The target is dihydrofolate reductase from an unclassified Caudoviricetes virus.

Target sequence, possibly one domain of the protein: MSTLKLVMAVSKDGFVSLGPDDDMLWTGPDDKRAFRLLTSVGGVLGAGRKTFEQLPRLKGRRVYCISTRRGYIQNAEAREAMQAPFLDGPVSDEAAYEQTLSLGQFAHQHPNGWLIGGQTVALDALGIGLVDQVFLCHAPIELHRSTLFDPRVAQRDLISHRISSWSRQERLKIGGTTVEVWRRK

Starting minibinder sequence: MKTIKLAADEYGFESVNADEISEEEREEFKEYLNLLLKILAILVPGISNVKVEEKIDEDGVPVYEITYN

Modelled complex:
Amino acid sequence: MSTLKLVMAVSKDGFVSLGPDDDMLWTGPDDKRAFRLLTSVGGVLGAGRKTFEQLPRLKGRRVYCISTRRGYIQNAEAREAMQAPFLDGPVSDEAAYEQTLSLGQFAHQHPNGWLIGGQTVALDALGIGLVDQVFLCHAPIELHRSTLFDPRVAQRDLISHRISSWSRQERLKIGGTTVEVWRRK
Amino acid sequence: MKTIKLAADEYGFESVNADEISEEEREEFKEYLNLLLKILAILVPGISNVKVEEKIDEDGVPVYEITYN
Repeated sequence: MSTLKLVMAVSKDGFVSLGPDDDMLWTGPDDKRAFRLLTSVGGVLGAGRKTFEQLPRLKGRRVYCISTRRGYIQNAEAREAMQAPFLDGPVSDEAAYEQTLSLGQFAHQHPNGWLIGGQTVALDALGIGLVDQVFLCHAPIELHRSTLFDPRVAQRDLISHRISSWSRQERLKIGGTTVEVWRRK
Repeated sequence: MKTIKLAADEYGFESVNADEISEEEREEFKEYLNLLLKILAILVPGISNVKVEEKIDEDGVPVYEITYN
């Protein structure tokens, strides 16, 4: 039933986000390579609204927006097209918008899919037993030393505690990034 | 049967064509293949019939094509 995979980046000092405006550049190129290698298997991804709206186009991978509110959202290709200088603005077509999925809909339609964040969607999926493996990508950076760090909005890693009783199956090294693989017992 | 393509130009190499990739870049690209195969074994515990084919695509980019069951 619950076979979703979760992939999340974590800083050395235990943060997953600088806050609402985090563009995830702090994770670095090795994290991007790890993410690409992992998500190339299966190629179906689910992201919460804020994460979905910040994603660039991901070659060869289909990304769905997970939201508690049903609706339509503009995909990454359409957002990139909006930056092009066109006569009357970007040409909109019906393929530029897609329906959001609930977490349950995503899990049902794509039982082997990847959840890629944010942390709220990840914790919800873990709490109702939809995730059977977690890939924690440890970036070798301390976010509290970043000039952009604000302790009022930075998000601590809550995933590691939530899965502390799980089985750690593997540790992979991709450049400076260490990927821990956890499986539900 | 499932297929994954691992193309050299997706991993940030300075050279994207087979004739221009340095020896160091070729070794690094092969290491990504080895990592992907390890990841596949983790994600697909009953995996079988794994085949790797080395190709050059129509733009001259080196590609590993991985097929499995």

All structures and outcomes here come from a model's predictions, not from measurement, and real binding may differ.

## Round 1: Leu40→Met

What does Leu40→Met do in the binder's second helix? It leaves predicted binding about the same, so the starting design remains the current lead.

Leu40 rests against the target's Val41, which the more flexible methionine only grazes. Elsewhere, the binder's Tyr11 gains a backbone hydrogen bond to the target's Arg33. The changes may offset each other, or may both matter little.

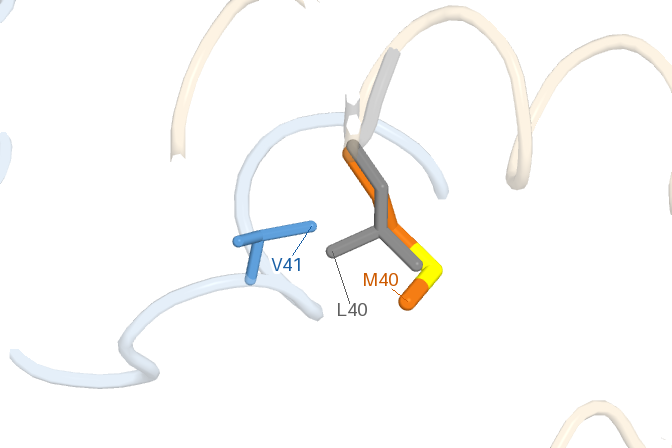
Leu40→Met beside the target's Val41, with the old side chain in gray, the new one in orange and target residues in blue. In every panel, a dashed line is a polar contact in that particular model; the text goes by what most predictions agree on, which may be fewer bonds.

## Round 2: Leu36→Trp and Pro45→Asp

How does the binder fare with Leu36→Trp in the second helix and Pro45→Asp in the following loop? It is a much poorer predicted binder, and both substitutions are dropped.

Leu36 only brushes the target's Leu37 and Val41, whereas tryptophan presses against Leu37 and Ser40 and hydrogen-bonds to the Leu37 backbone. Position 45 stays at the fringe of the target's Arg183. However, the binder's Ile4 loses the target's Val41, and its Tyr32 loses Leu37. The bulky ring may displace its neighbours, or removing proline may loosen the loop.

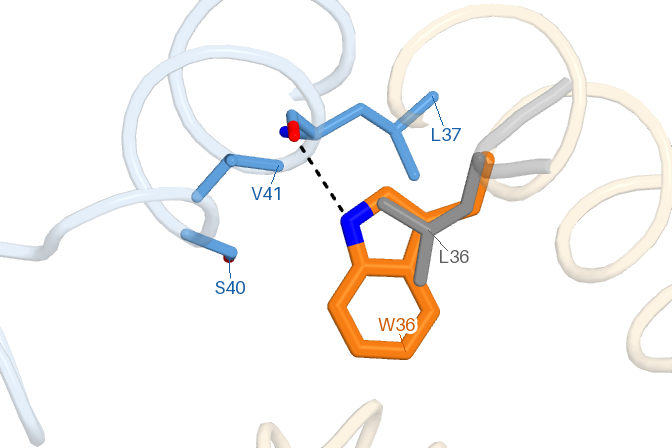
Leu36→Trp with the target's Leu37, Ser40 and Val41.

## Round 3: Tyr11→Met

And Tyr11→Met, in the first helix? This substitution is predicted to boost binding, and it enters the current lead.

Tyrosine lies against the target's Arg36 and Leu37. Methionine keeps the Arg36 contact and adds a backbone hydrogen bond to Arg33, while the binder's Leu6 and Leu36 settle onto Leu37. The binder's Glu10 does lose a backbone hydrogen bond to Arg36, and its Leu35 leaves the target's Ile174. A slimmer side chain plausibly lets the surrounding leucines close around Leu37.

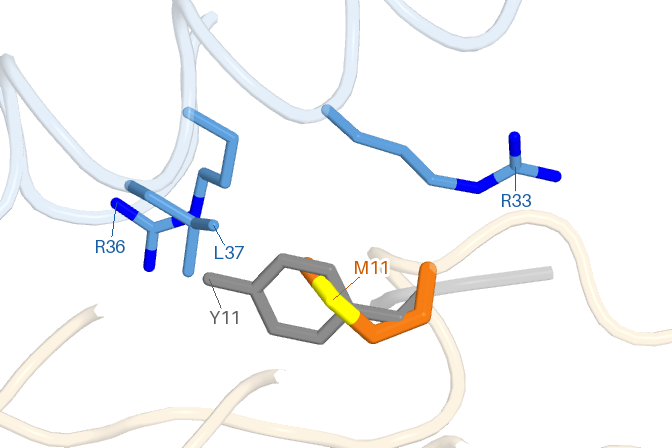
Tyr11→Met with the target's Arg33, Arg36 and Leu37.

## Round 4: Ile39→Val and Ile42→Val

What follows from Ile39→Val and Ile42→Val together in the second helix? The pair is predicted to diminish binding sharply and is not kept.

Ile39 spans the target's Leu37, Leu38 and Leu172, but valine, a carbon shorter, reaches only Leu38. At binder position 42, valine stays on the target's Glu170 and trades Leu172 for Val181. Both positions thus let go of Leu172, which probably leaves this hydrophobic patch poorly covered, even though the binder's Leu35 regains Ile174.

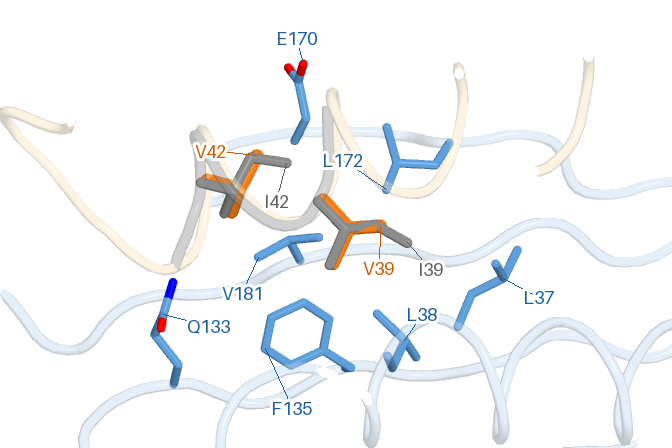
Ile39→Val and Ile42→Val with target residues including Leu37, Leu38, Glu170, Leu172 and Val181.

## Round 5: Gly12→Met and Ser15→Asn

Where do Gly12→Met in the first helix and Ser15→Asn in the next loop take the design? They yield a better predicted binder, which becomes the current lead.

Gly12 barely meets the target's Arg33, and neither new side chain holds a steady contact. Instead, the binder's Phe13 comes to lie on the target's Pro29 and Lys32, and Met11 picks up Leu37. The binder's Asp9 gives up a salt bridge to Lys59, and its Tyr32 slips off Leu37. The benefit looks indirect, perhaps from a backbone shape that presents Phe13 better, and cannot be assigned to either substitution alone.

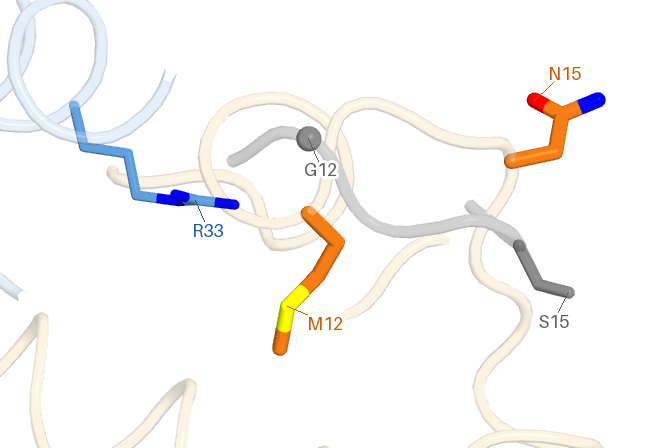
Gly12→Met and Ser15→Asn, shown with the target's Arg33.

## Round 6: Asn17→Lys and Leu40→Met

What happens when the loop substitution Asn17→Lys accompanies Leu40→Met? Predicted binding is essentially unchanged, and the current lead stands.

Binder position 17 has no lasting contact with the target in either form. Met40 again loosens the contact with the target's Val41, suggesting, as in round 1, that snug packing from this position is not critical.

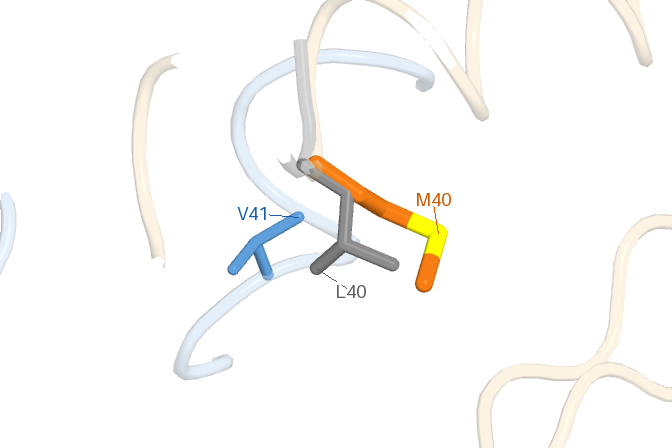
Leu40→Met next to the target's Val41.

## Round 7: Glu10→Asn

What is the effect of Glu10→Asn in the first helix? Predicted binding is greatly diminished, so glutamate stays.

Glu10 lies along the target's Arg36 and forms a salt bridge with it. Asparagine still touches that arginine and hydrogen-bonds to it, but has no charge to pair with it. The binder's Lys5 also loses its backbone hydrogen bond to Arg36, Met11 shifts from Arg36 to Arg33, and Ile4 leaves the target's Ser40. The salt bridge may help hold this whole cluster in place.

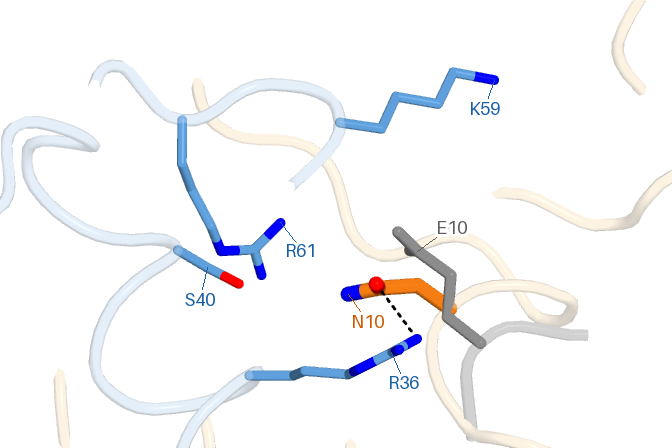
Glu10→Asn with the target's Arg36, Ser40, Lys59 and Arg61.

## Round 8: Glu10→Asp and Tyr32→Trp

How about Glu10→Asp, combined with Tyr32→Trp in the second helix? The result is a far poorer predicted binder and is set aside.

Aspartate preserves the salt bridge to the target's Arg36. Tryptophan extends the packing from Arg33 to the target's Leu37 and Ile174, but lacks tyrosine's hydrogen bond to Arg33. The binder's Lys5 loses its bond to Arg36, and Phe13 leaves the target's Lys32. The shorter acid or the larger ring could be responsible, so keeping the charge is no guarantee.

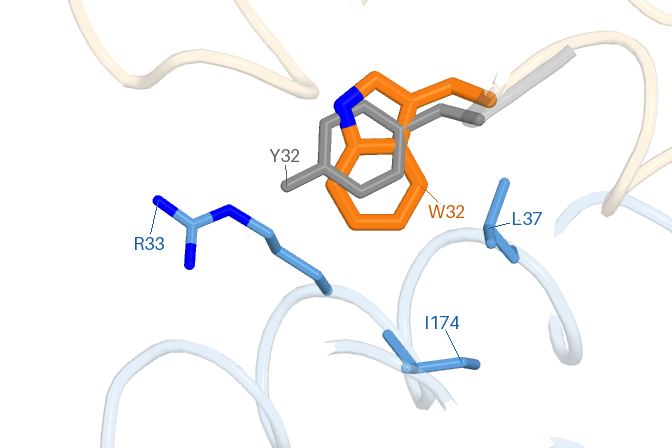
Tyr32→Trp with the target's Arg33, Leu37 and Ile174.

## Round 9: Tyr32→Ile

What does Tyr32→Ile do on its own? It makes a poorer predicted binder, and tyrosine is retained.

Isoleucine contacts the target's Arg33 and Leu37 but has no hydroxyl for hydrogen bonding. The binder's Glu28 gains a salt bridge to Arg33, while its Lys5, Leu6 and Phe13 lose hold of the target's Arg36, Leu37 and Pro29, respectively. Tyrosine probably suits Arg33 because it offers both a flat surface and a polar tip.

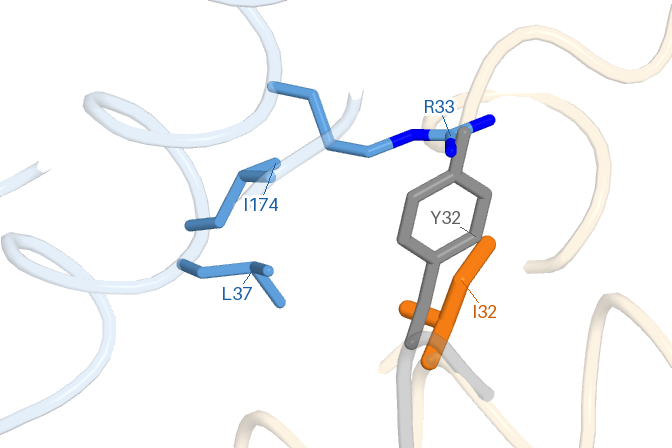
Tyr32→Ile with the target's Arg33, Leu37 and Ile174.

## Round 10: Glu10→Val

How does Glu10→Val compare with the current lead? It is predicted to diminish binding and is not carried forward.

Valine touches the target's Arg36 and makes a backbone hydrogen bond to it, but the salt bridge is gone. As with asparagine, the binder's Lys5 and Met11 lose their Arg36 contacts, again pointing to a role for the charge. The contacts do not make clear why valine costs less than asparagine.

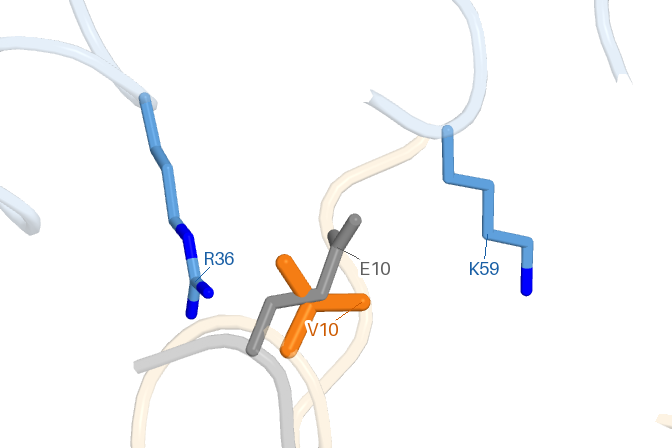
Glu10→Val with the target's Arg36 and Lys59.

## Round 11: Leu35→Phe and Tyr68→Asp

What comes of Leu35→Phe in the second helix with Tyr68→Asp in the third strand? Together they give a much poorer predicted binder, and neither is kept.

Leu35 sits on the target's Leu37 and Ile174, and phenylalanine also reaches Ala34, Leu172 and Val179. Asp68 loses tyrosine's faint contact with the target's Val41. New polar contacts form elsewhere, but the binder's Glu10 and Met11 stop packing against Arg36, and Ile4 leaves Ser40. The ring may tilt the binder, or aspartate, which is poorly suited to strands, may unsettle its fold.

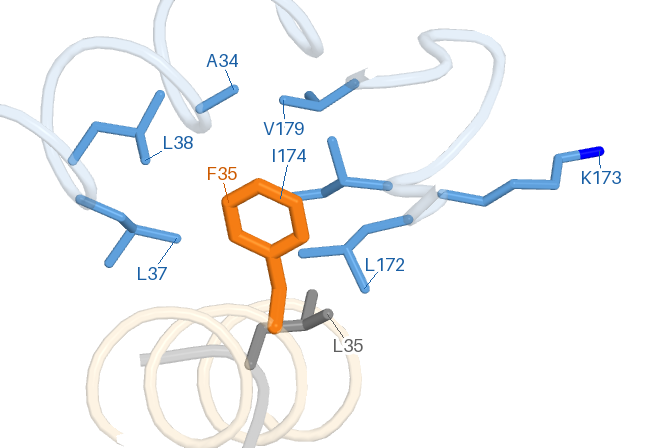
Leu35→Phe among target residues including Ala34, Leu37, Leu172, Ile174 and Val179.

## Round 12: Leu6→Phe

What about Leu6→Phe in the first strand? Predicted binding is diminished, so the current lead keeps its leucine.

Either side chain rests on the target's Leu37. With phenylalanine, the binder's Met11 gains contact with Arg33, but its Lys5 loses the backbone hydrogen bond to Arg36. The extra bulk may nudge the strand out of position.

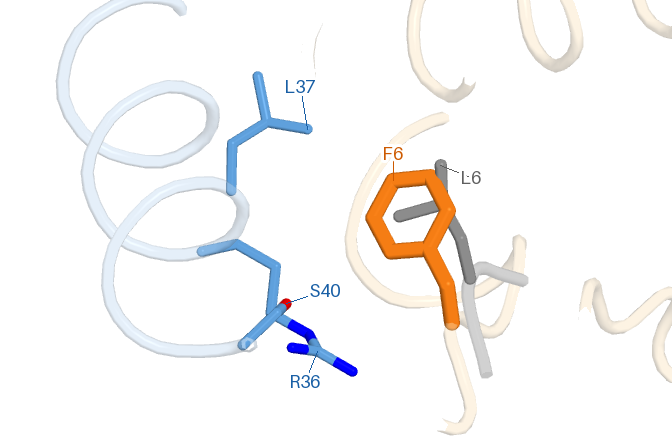
Leu6→Phe with the target's Arg36, Leu37 and Ser40.

## Round 13: Ile39→Val

How does Ile39→Val behave alone? It gives a poorer predicted binder and is discarded.

Valine again keeps the target's Leu38 while losing Leu37 and Leu172, and the binder's Glu10 no longer packs against Arg36. Isoleucine's reach therefore seems to matter. The larger drop in round 4 suggests that Ile42→Val added harm, although that round began from an earlier lead.

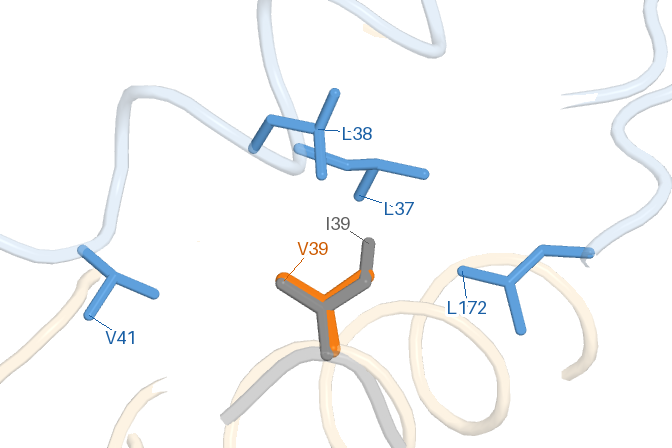
Ile39→Val with the target's Leu37, Leu38, Val41 and Leu172.

## Round 14: Tyr32→Leu and Leu43→Pro

What do Tyr32→Leu and Leu43→Pro do in the second helix? They are predicted to diminish binding severely, leaving the current lead in place.

Leu32 touches the target's Arg33 without tyrosine's hydrogen bond. Leu43 nestles among the target's Lys5, Val41, Trp114 and Phe135, whereas proline reaches only Val41 and Trp114. Proline also lacks the backbone hydrogen that helices use for bonding, so it may distort the helix end. Either substitution could contribute.

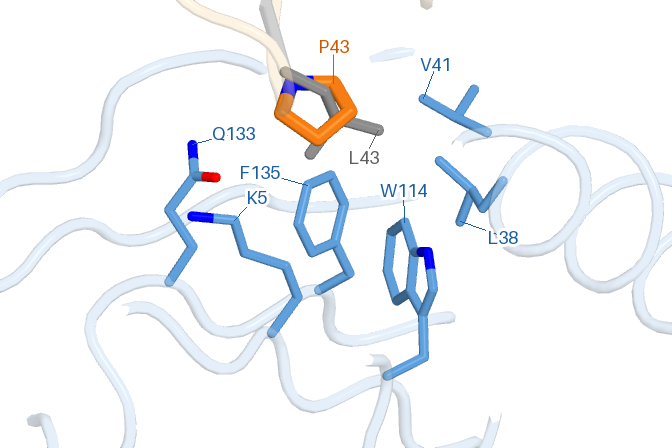
Leu43→Pro with target residues including Lys5, Val41, Trp114 and Phe135.

## Round 15: Ile4→Arg and Ile39→Phe

What results from Ile4→Arg in the first strand and Ile39→Phe in the second helix? This design is a far poorer predicted binder and is not adopted.

Ile4 covers the target's Ser40 and Val41, which arginine only skims. Phe39 keeps isoleucine's partners and adds the target's Val179, and the binder's Ile42 gains Phe135 and Val181, but its Lys5 loses the bond to Arg36. A charge beside Val41 or crowding at position 39 might explain the drop.

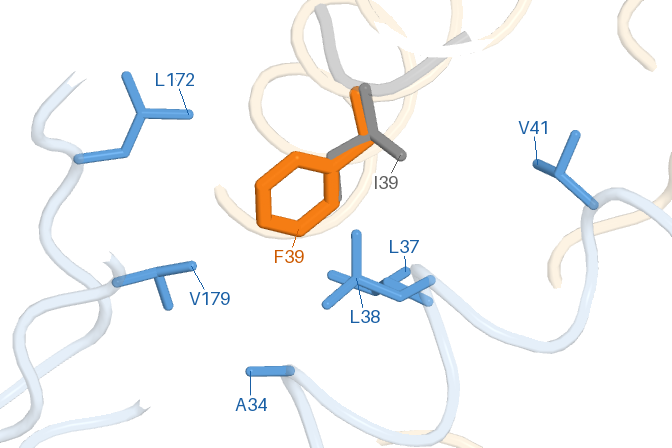
Ile39→Phe with target residues including Leu37, Leu38, Leu172 and Val179.

## The resulting design

The best design is the lead from round 5, carrying Tyr11→Met, Gly12→Met and Ser15→Asn. It is a far better predicted binder than the starting design, and its interface is modelled with confidence.

Final sequence: MKTIKLAADEMMFENVNADEISEEEREEFKEYLNLLLKILAILVPGISNVKVEEKIDEDGVPVYEITYN

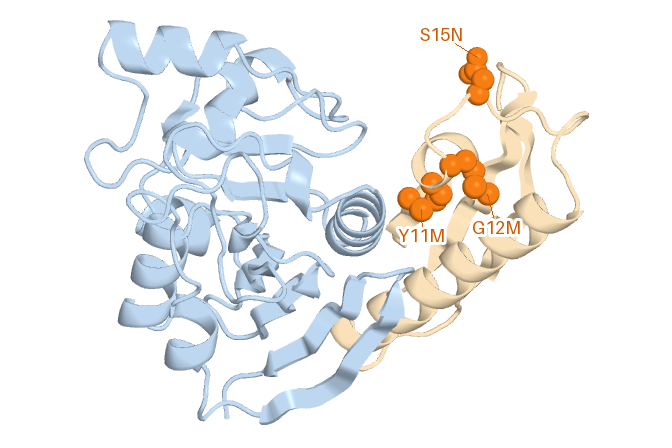
The whole final complex, with the target in pale blue, the binder in pale orange and side chains that differ from the start as orange spheres.

## What this target wants

The predictions favor medium-sized hydrophobic side chains around the target's Leu37, supplied by the binder's Leu6, Met11, Leu35, Leu36 and Ile39, with Ile39 also reaching Leu38 and Leu172. The binder's Ile4 and Leu43 cover the region around the target's Val41, while position 40 accepts leucine or methionine.

At the target's arginines, the predictions favor glutamate at binder position 10, paired with Arg36, and tyrosine at position 32, hydrogen-bonded to Arg33. They also favor a backbone that lets the binder's Lys5 bond to Arg36 and lays Phe13 on the target's Pro29 and Lys32.

They argue against neutralizing Glu10, shortening Ile39, swapping Tyr32 for isoleucine or enlarging Leu6. Large aromatics at binder positions 32, 35, 36 and 39, proline at 43 and arginine at 4 also call for caution, though those substitutions appear only in pairs. Extra contacts at one position repeatedly come with poorer predicted binding when existing ones elsewhere are lost.